# Side-chain swaps in a minibinder for a cysteine-rich CPCC domain protein

The starting design is a helical minibinder of 87 residues that rests its third and fourth helices against a largely loop-built surface. Its target is a cysteine-rich CPCC domain-containing protein from the Terrabacteria group, possibly a single domain of that protein.

Target sequence: MLFKKKYYVCLVCGFDRLRGPLYKNGLPDYSLICTCCAFQPGYDDLDQGYTFDTYRAEWLANGAEWFMKKEQPKHWDVKAQLKNIGIEL

Starting design: SLSLFFYIRKKAQEFAEILKGSKDPLDDARDFVEEQYEILRKEKDAEDRRFLMMLIFKQFLPVFKDTEDELDDIIDEYLDKLDEMDQ

Structure prediction before any mutation:
Amino acid sequence: MLFKKKYYVCLVCGFDRLRGPLYKNGLPDYSLICTCCAFQPGYDDLDQGYTFDTYRAEWLANGAEWFMKKEQPKHWDVKAQLKNIGIEL
Amino acid sequence: SLSLFFYIRKKAQEFAEILKGSKDPLDDARDFVEEQYEILRKEKDAEDRRFLMMLIFKQFLPVFKDTEDELDDIIDEYLDKLDEMDQ
């Protein structure tokens, strides 16, 4: 009866419609790229040396711009989105 | 598929280096994306097609850091093309 798709939250920017978690069973899902902040688990943090915090800081410093701009909600608020992961600006 | 993932990532990373020295990187990126689109539209899984296109653009982001708006037009165009395929 219920066909509702489960969504997951990006731990970098708080985007809440990821198709899966960034890490599953301790392993990065290389097939994910956040549509908002462009963070790719396994690549940006393991290969390139970012943490969630340092990637977020750089993304914020660059204006918190969406990677996939068509996906940006009409009345999007970065502060509200960051509350999804417990971050207060 | 994993083989297509590694192929697309490698080609996009190599082309991102070429773009750094290009006289018209936006036109060159558009041509490259069109070539990859012709390959990707043969992929049956809609989520895989979308992911592989995002993977290409992810590799290009550092090249267009100061001109993001221009790359965004290409991104929007090709995501629309993929959406039209999927109805």

All structures and outcomes here are computed predictions, and none has been tested by experiment.

Helix 3 supplies the center of the interface. Its F51, M54, L55, F57 and L61 cover a hydrophobic patch around target I33, F67 and M68, while E47, R50 and K58 form salt bridges with target R19, E71 and D44, respectively. Helix 4 brings acidic side chains toward target K69 and K70, and also near the like-charged target E65. Each variant is made from, and compared with, the best design so far, called the working design.

## E47D

This swap shortens a helix 3 glutamate that forms a salt bridge with target R19. Against the target, the variant is predicted to perform on par with the working design. Aspartate only grazes R19, which suggests that the bridge contributes little. The working design keeps E47.

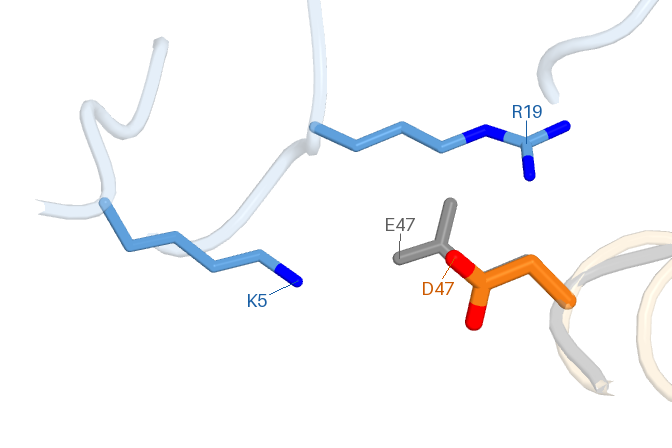
E47D is shown with target K5 and R19, with the old side chain in gray, the new one in orange and the target residues in blue. Here and below, any dashes link polar atoms that lie close in one sampled model; the text counts only contacts that most of the models share.

## S1N

Asparagine replaces the binder's first residue, a loop serine with no lasting target contact. The S1N form is expected to grip the target about as tightly as before. Asparagine also stays clear of the interface, probably explaining the indifference, and S1 remains.

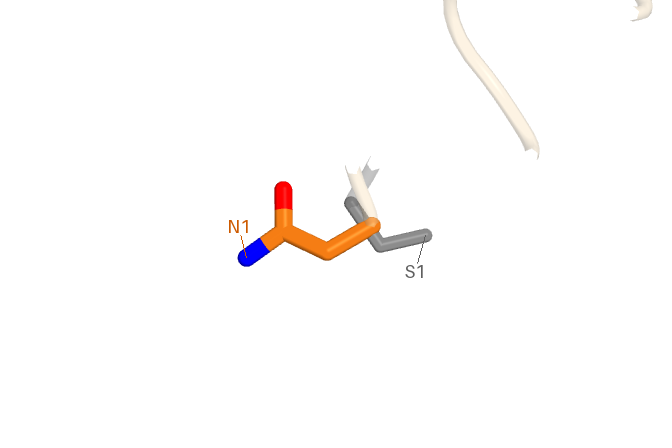
S1N is shown with no target residue near enough to draw.

## M54V

M54 in helix 3 lies against target I33, T35, F67 and M68, and here becomes valine. Predicted affinity is diminished relative to the working design. Valine keeps F67 and M68 but loses I33 and T35, and binder I75 parts from target M68. The short, branched side chain seems unable to span the patch, so M54 stays.

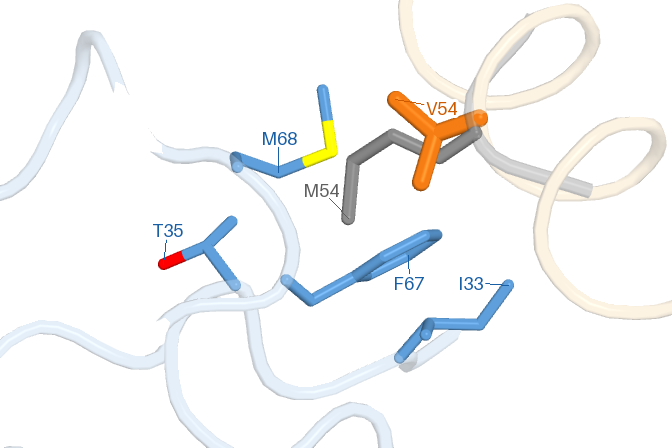
M54V is shown with target I33, T35, F67 and M68.

## K58E and D72W

K58E reverses the charge of a helix 3 lysine that touches target I33, A38 and Y43, pairs with D44, and hydrogen bonds to Y55 and the A38 backbone. D72W replaces a helix 4 aspartate that pairs with target K69 and lies near E65. Should the binder carry both, its affinity is predicted to fall sharply.

The variant cannot be placed reliably on the target, so its contacts are unknown. Glutamate would plausibly repel D44 and cannot donate lysine's hydrogen bonds, but the bulky tryptophan may share the blame. Neither swap is kept.

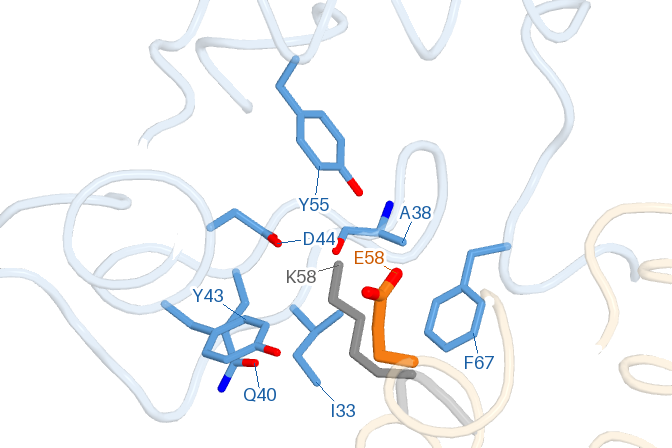
K58E, with the variant laid onto the earlier design's pose, is shown among target I33, A38, Q40, Y43, D44, Y55 and F67.

## Q59E

Q59 in helix 3 only brushes target Y43, and glutamate adds a negative charge with little change of shape. Owing to Q59E, the modelled complex strengthens greatly.

E59 itself still only brushes Y43, but helix 1 now joins the interface: binder F5 meets target S31, R9 rests on target Y43, and Q13 hydrogen bonds to that tyrosine. Meanwhile, binder L55 loses target I33, and K58 loses target Y43 and Y55. The benefit appears indirect, perhaps through the positioning of helix 1. This variant becomes the working design.

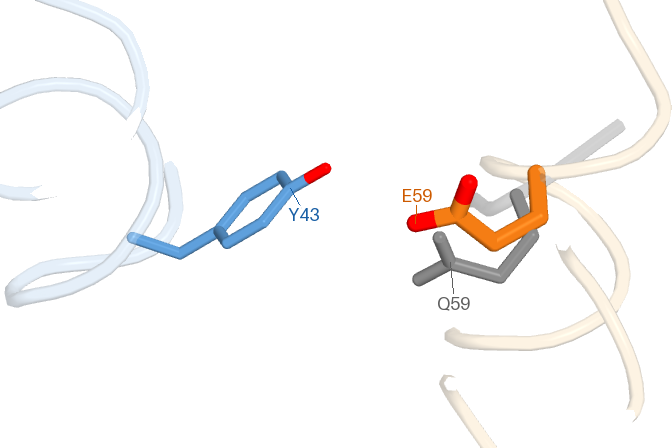
Q59E is shown beside target Y43.

## M54E

Glutamate replaces the methionine that spans target I33, T35, F67 and M68. The variant is predicted to perform far worse than the working design.

E54 retains only F67 and M68. Binder F5 loses target S31 and R50 loses its bridge to target E71, although L55 regains target I33 and K58 regains target Y55. A likely cost is stripping water from a charged group among nonpolar neighbors. The swap is dropped.

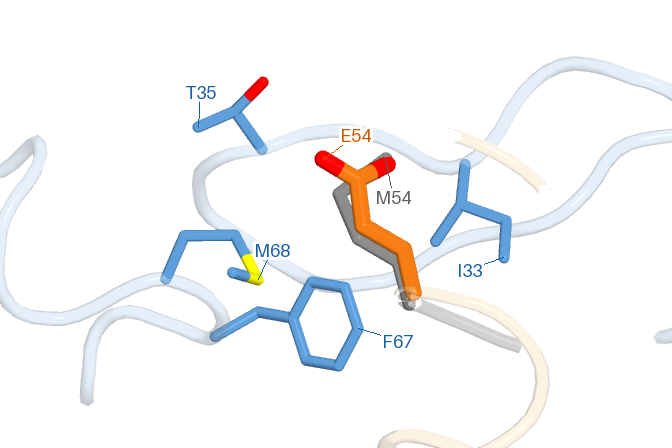
M54E is shown with target I33, T35, F67 and M68.

## D76L

D76 in helix 4 lies against target K70 and is exchanged for leucine. The D76L form is expected to hold the target less tightly. Leucine still touches K70, so the contacts alone do not explain the decline, though the loss of an attracting charge near the lysine might. D76 is retained.

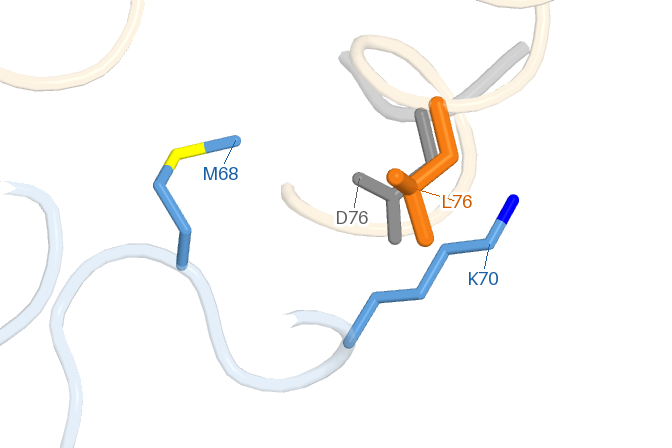
D76L is shown with target M68 and K70.

## M54Q

Glutamine, polar but uncharged, replaces the similarly sized methionine on target I33, T35, F67 and M68. Computed affinity is greatly diminished.

Q54 loses I33 and T35, while binder L55 regains I33. Since the neutral amide also fares badly, charge alone is unlikely to explain the glutamate result. Polarity itself seems unwelcome here, and M54 stays.

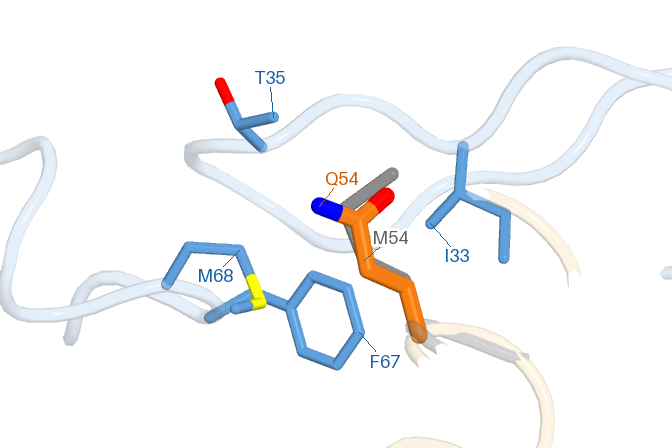
M54Q is shown with target I33, T35, F67 and M68.

## F5W and F57D

F5W enlarges the helix 1 ring that touches target S31. F57D puts an acid in place of the helix 3 ring that now covers target F67 and M68. Should the binder carry this pair, its affinity is expected to fall steeply.

W5 still meets S31, while D57 keeps only F67. Binder E47 and F51 lose target R19 and L32, respectively, while L55 and K58 recover target I33 and Y55. A short acid probably suits the hydrophobic patch poorly, but the two swaps cannot be judged separately. Both are discarded.

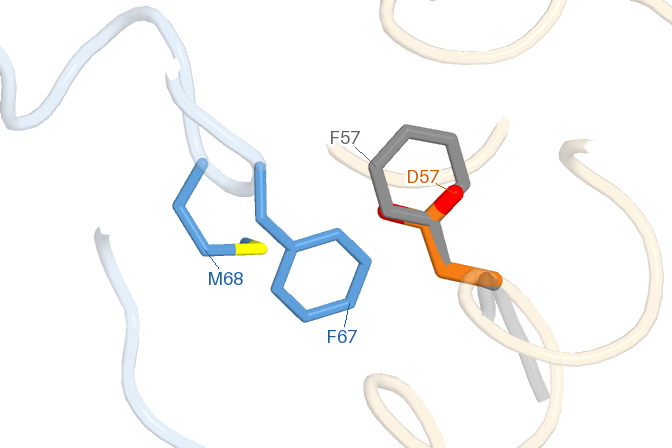
F57D is shown with target F67 and M68.

## M54L

Leucine offers a different hydrophobic shape where methionine touches target I33, T35, F67 and M68. With M54L, the predicted complex weakens.

Leucine preserves all of these contacts except T35. Like valine, it costs less than the polar replacements, suggesting that this site needs hydrophobicity first and benefits further from methionine's flexible reach. The working design is unchanged.

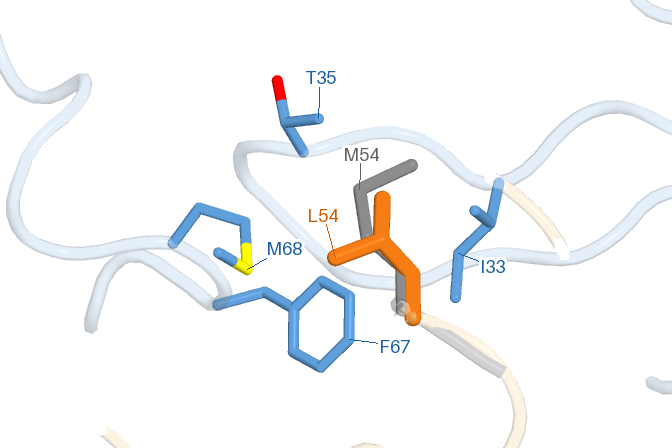
M54L is shown with target I33, T35, F67 and M68.

## Q13R

Q13 in helix 1 hydrogen bonds to target Y43 and here becomes arginine. Against the target, the variant is predicted to do worse than the working design.

R13 leans on Y43 without the hydrogen bond. Binder R9 loses Y43 and F5 loses target S31, although L55 gains target I33 and K58 gains Y43. A longer, positive side chain one turn from R9 may unsettle helix 1. Q13 is kept.

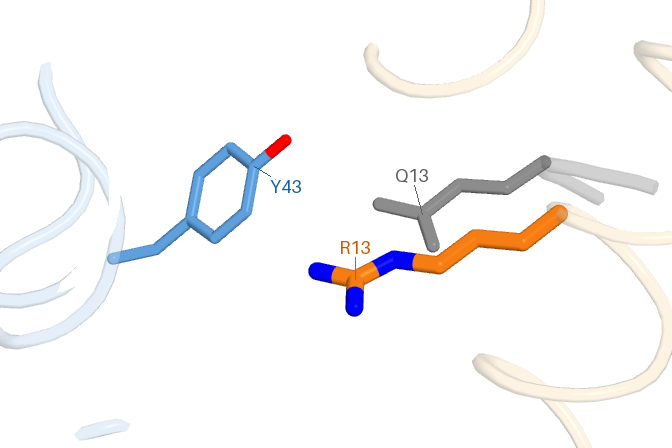
Q13R is shown beside target Y43.

## D69L

Leucine replaces D69 of helix 4, which makes only glancing contact with target K69 in the working design. The D69L form is predicted to grip less tightly.

L69 finds no lasting partner. Binder F5, F51 and F57 lose target S31, L32 and M68, respectively, while L55, K58 and D72 gain target I33, Y55 and K69. These scattered changes give no clear cause, though an acid may be useful near the target's lysines. D69 stays.

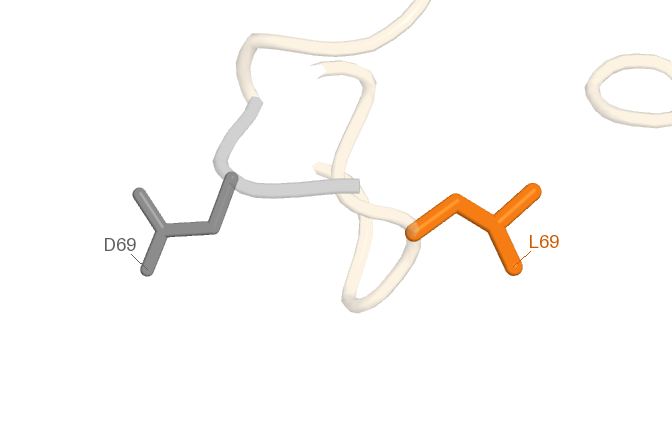
D69L is shown with the old binder laid onto the new pose and no target residue near enough to draw.

## F57K

Lysine replaces the helix 3 phenylalanine that rests on target F67 and M68. Predicted affinity improves over the working design.

K57 lies along F67 and hydrogen bonds to its backbone. Binder L55 also recovers target I33, and K58 recovers target Y43 and Y55. Lysine probably suits this site because its hydrocarbon stem covers nonpolar surface while its amine donates to a backbone carbonyl, a combination aspartate lacks. F57K joins Q59E in the working design.

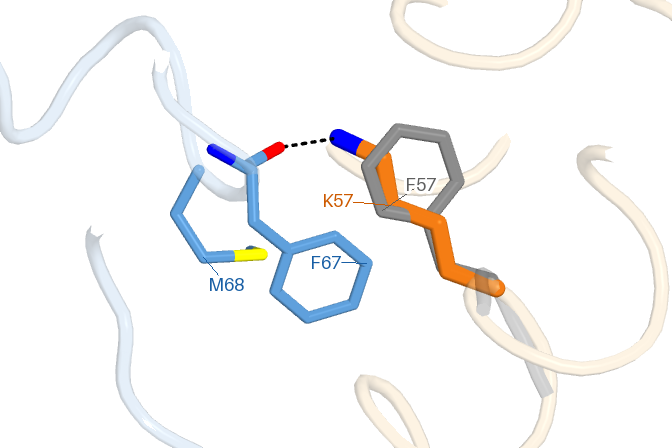
F57K is shown with target F67 and M68.

## E59I

Isoleucine replaces the helix 3 glutamate that skims target Y43. Should the binder carry E59I, its affinity is expected to fall.

I59 makes no persistent target contact, binder R9 leaves Y43, and K58 loses its hydrogen bond to target Y55. Glutamate has now outranked both a polar and a hydrophobic neutral residue, so its charge may help organize nearby basic side chains. E59 stays.

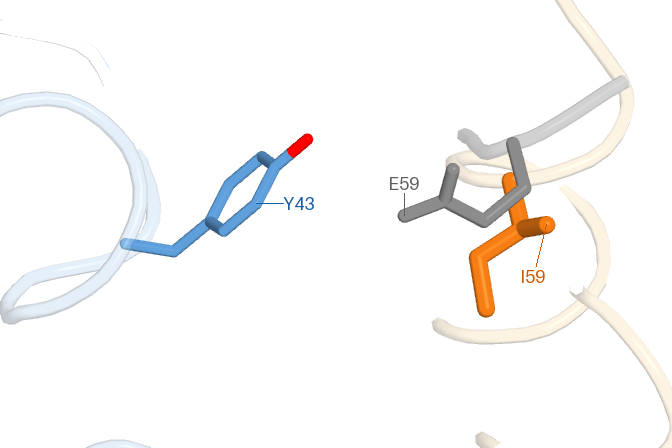
E59I is shown beside target Y43.

## F5M

F5 in helix 1 touches target S31 and is exchanged for methionine. Owing to F5M, the modelled complex strengthens.

M5 settles against target Y30 instead, and binder F51 also reaches that ring, although K58 loses target Y43. A flexible chain may fit beside Y30 more easily than a rigid phenyl group. F5M is carried forward.

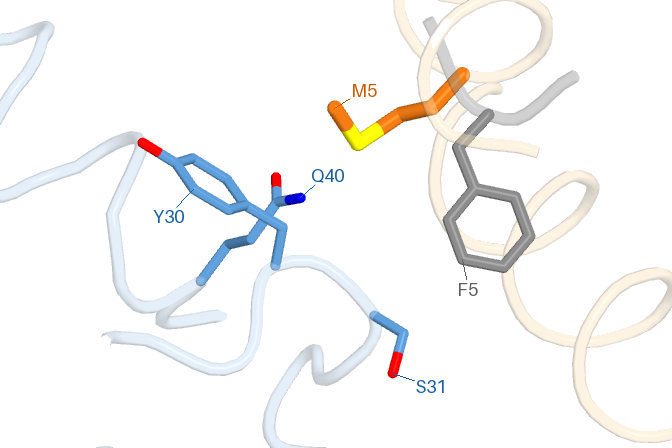
F5M is shown with target Y30, S31 and Q40.

## L40I and L55V

L40I alters a helix 2 residue with no lasting target contact, and L55V shortens a helix 3 leucine that touches target I33. The variant is predicted to perform better than the working design.

I40 remains off the interface and V55 only grazes I33, but binder F6 now meets target Y30 and K58 returns to target Y43. Repacking within the binder may let helix 1 sit better, though neither swap can be credited alone. Both are kept.

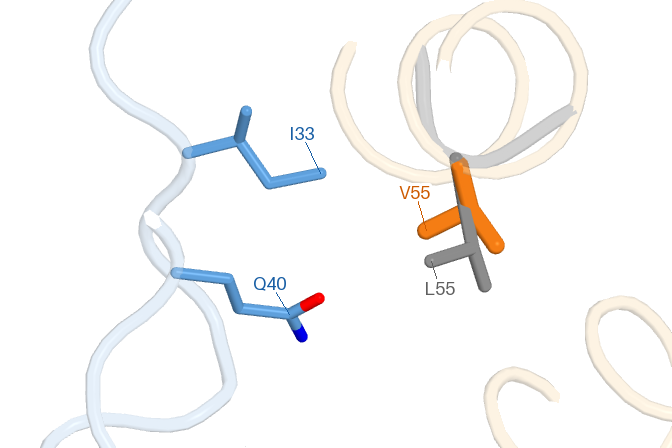
L55V is shown with target I33 and Q40.

## The design with F5M, L40I, L55V, F57K and Q59E

This last variant is the best overall. It is predicted to bind far better than the starting design, and its interface is modelled with confidence.

Final design: SLSLMFYIRKKAQEFAEILKGSKDPLDDARDFVEEQYEIIRKEKDAEDRRFLMMVIKKEFLPVFKDTEDELDDIIDEYLDKLDEMDQ

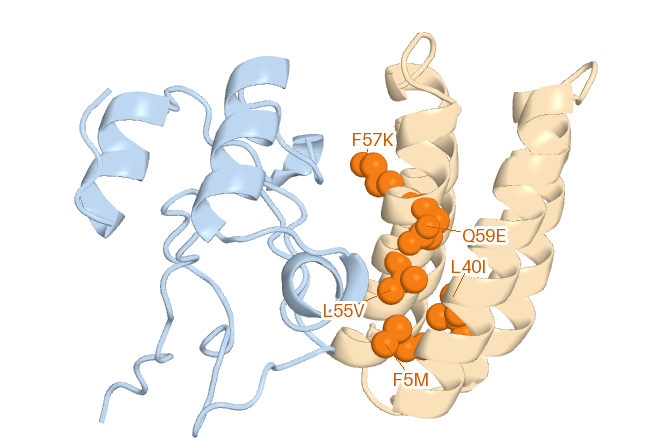
The final complex is shown with the target in pale blue, the binder in pale orange and the side chains that differ from the start as orange spheres.

## What this target wants from a binder

The predictions favor a long, flexible, hydrophobic side chain at binder position 54, facing target I33, F67 and M68, with F51 and L61 extending the nonpolar cover. Methionine is the best residue tried at 54; branched replacements do worse and polar ones far worse. Lysine suits position 57, where it reaches the target F67 backbone, and position 58, where it meets target D44, Y55 and the A38 backbone. Acids at either position look risky, although each was tried only alongside another swap.

The predictions also favor an engaged helix 1, with M5 and F6 on target Y30, R9 on target Q40 and Y43, and a hydrogen-bonding glutamine rather than arginine at position 13. Glutamate at 59 appears to support this arrangement despite scarcely touching the target. On helix 4, near target K69 and K70, aspartate is preferred at positions 69 and 76, and leucine is best avoided at both.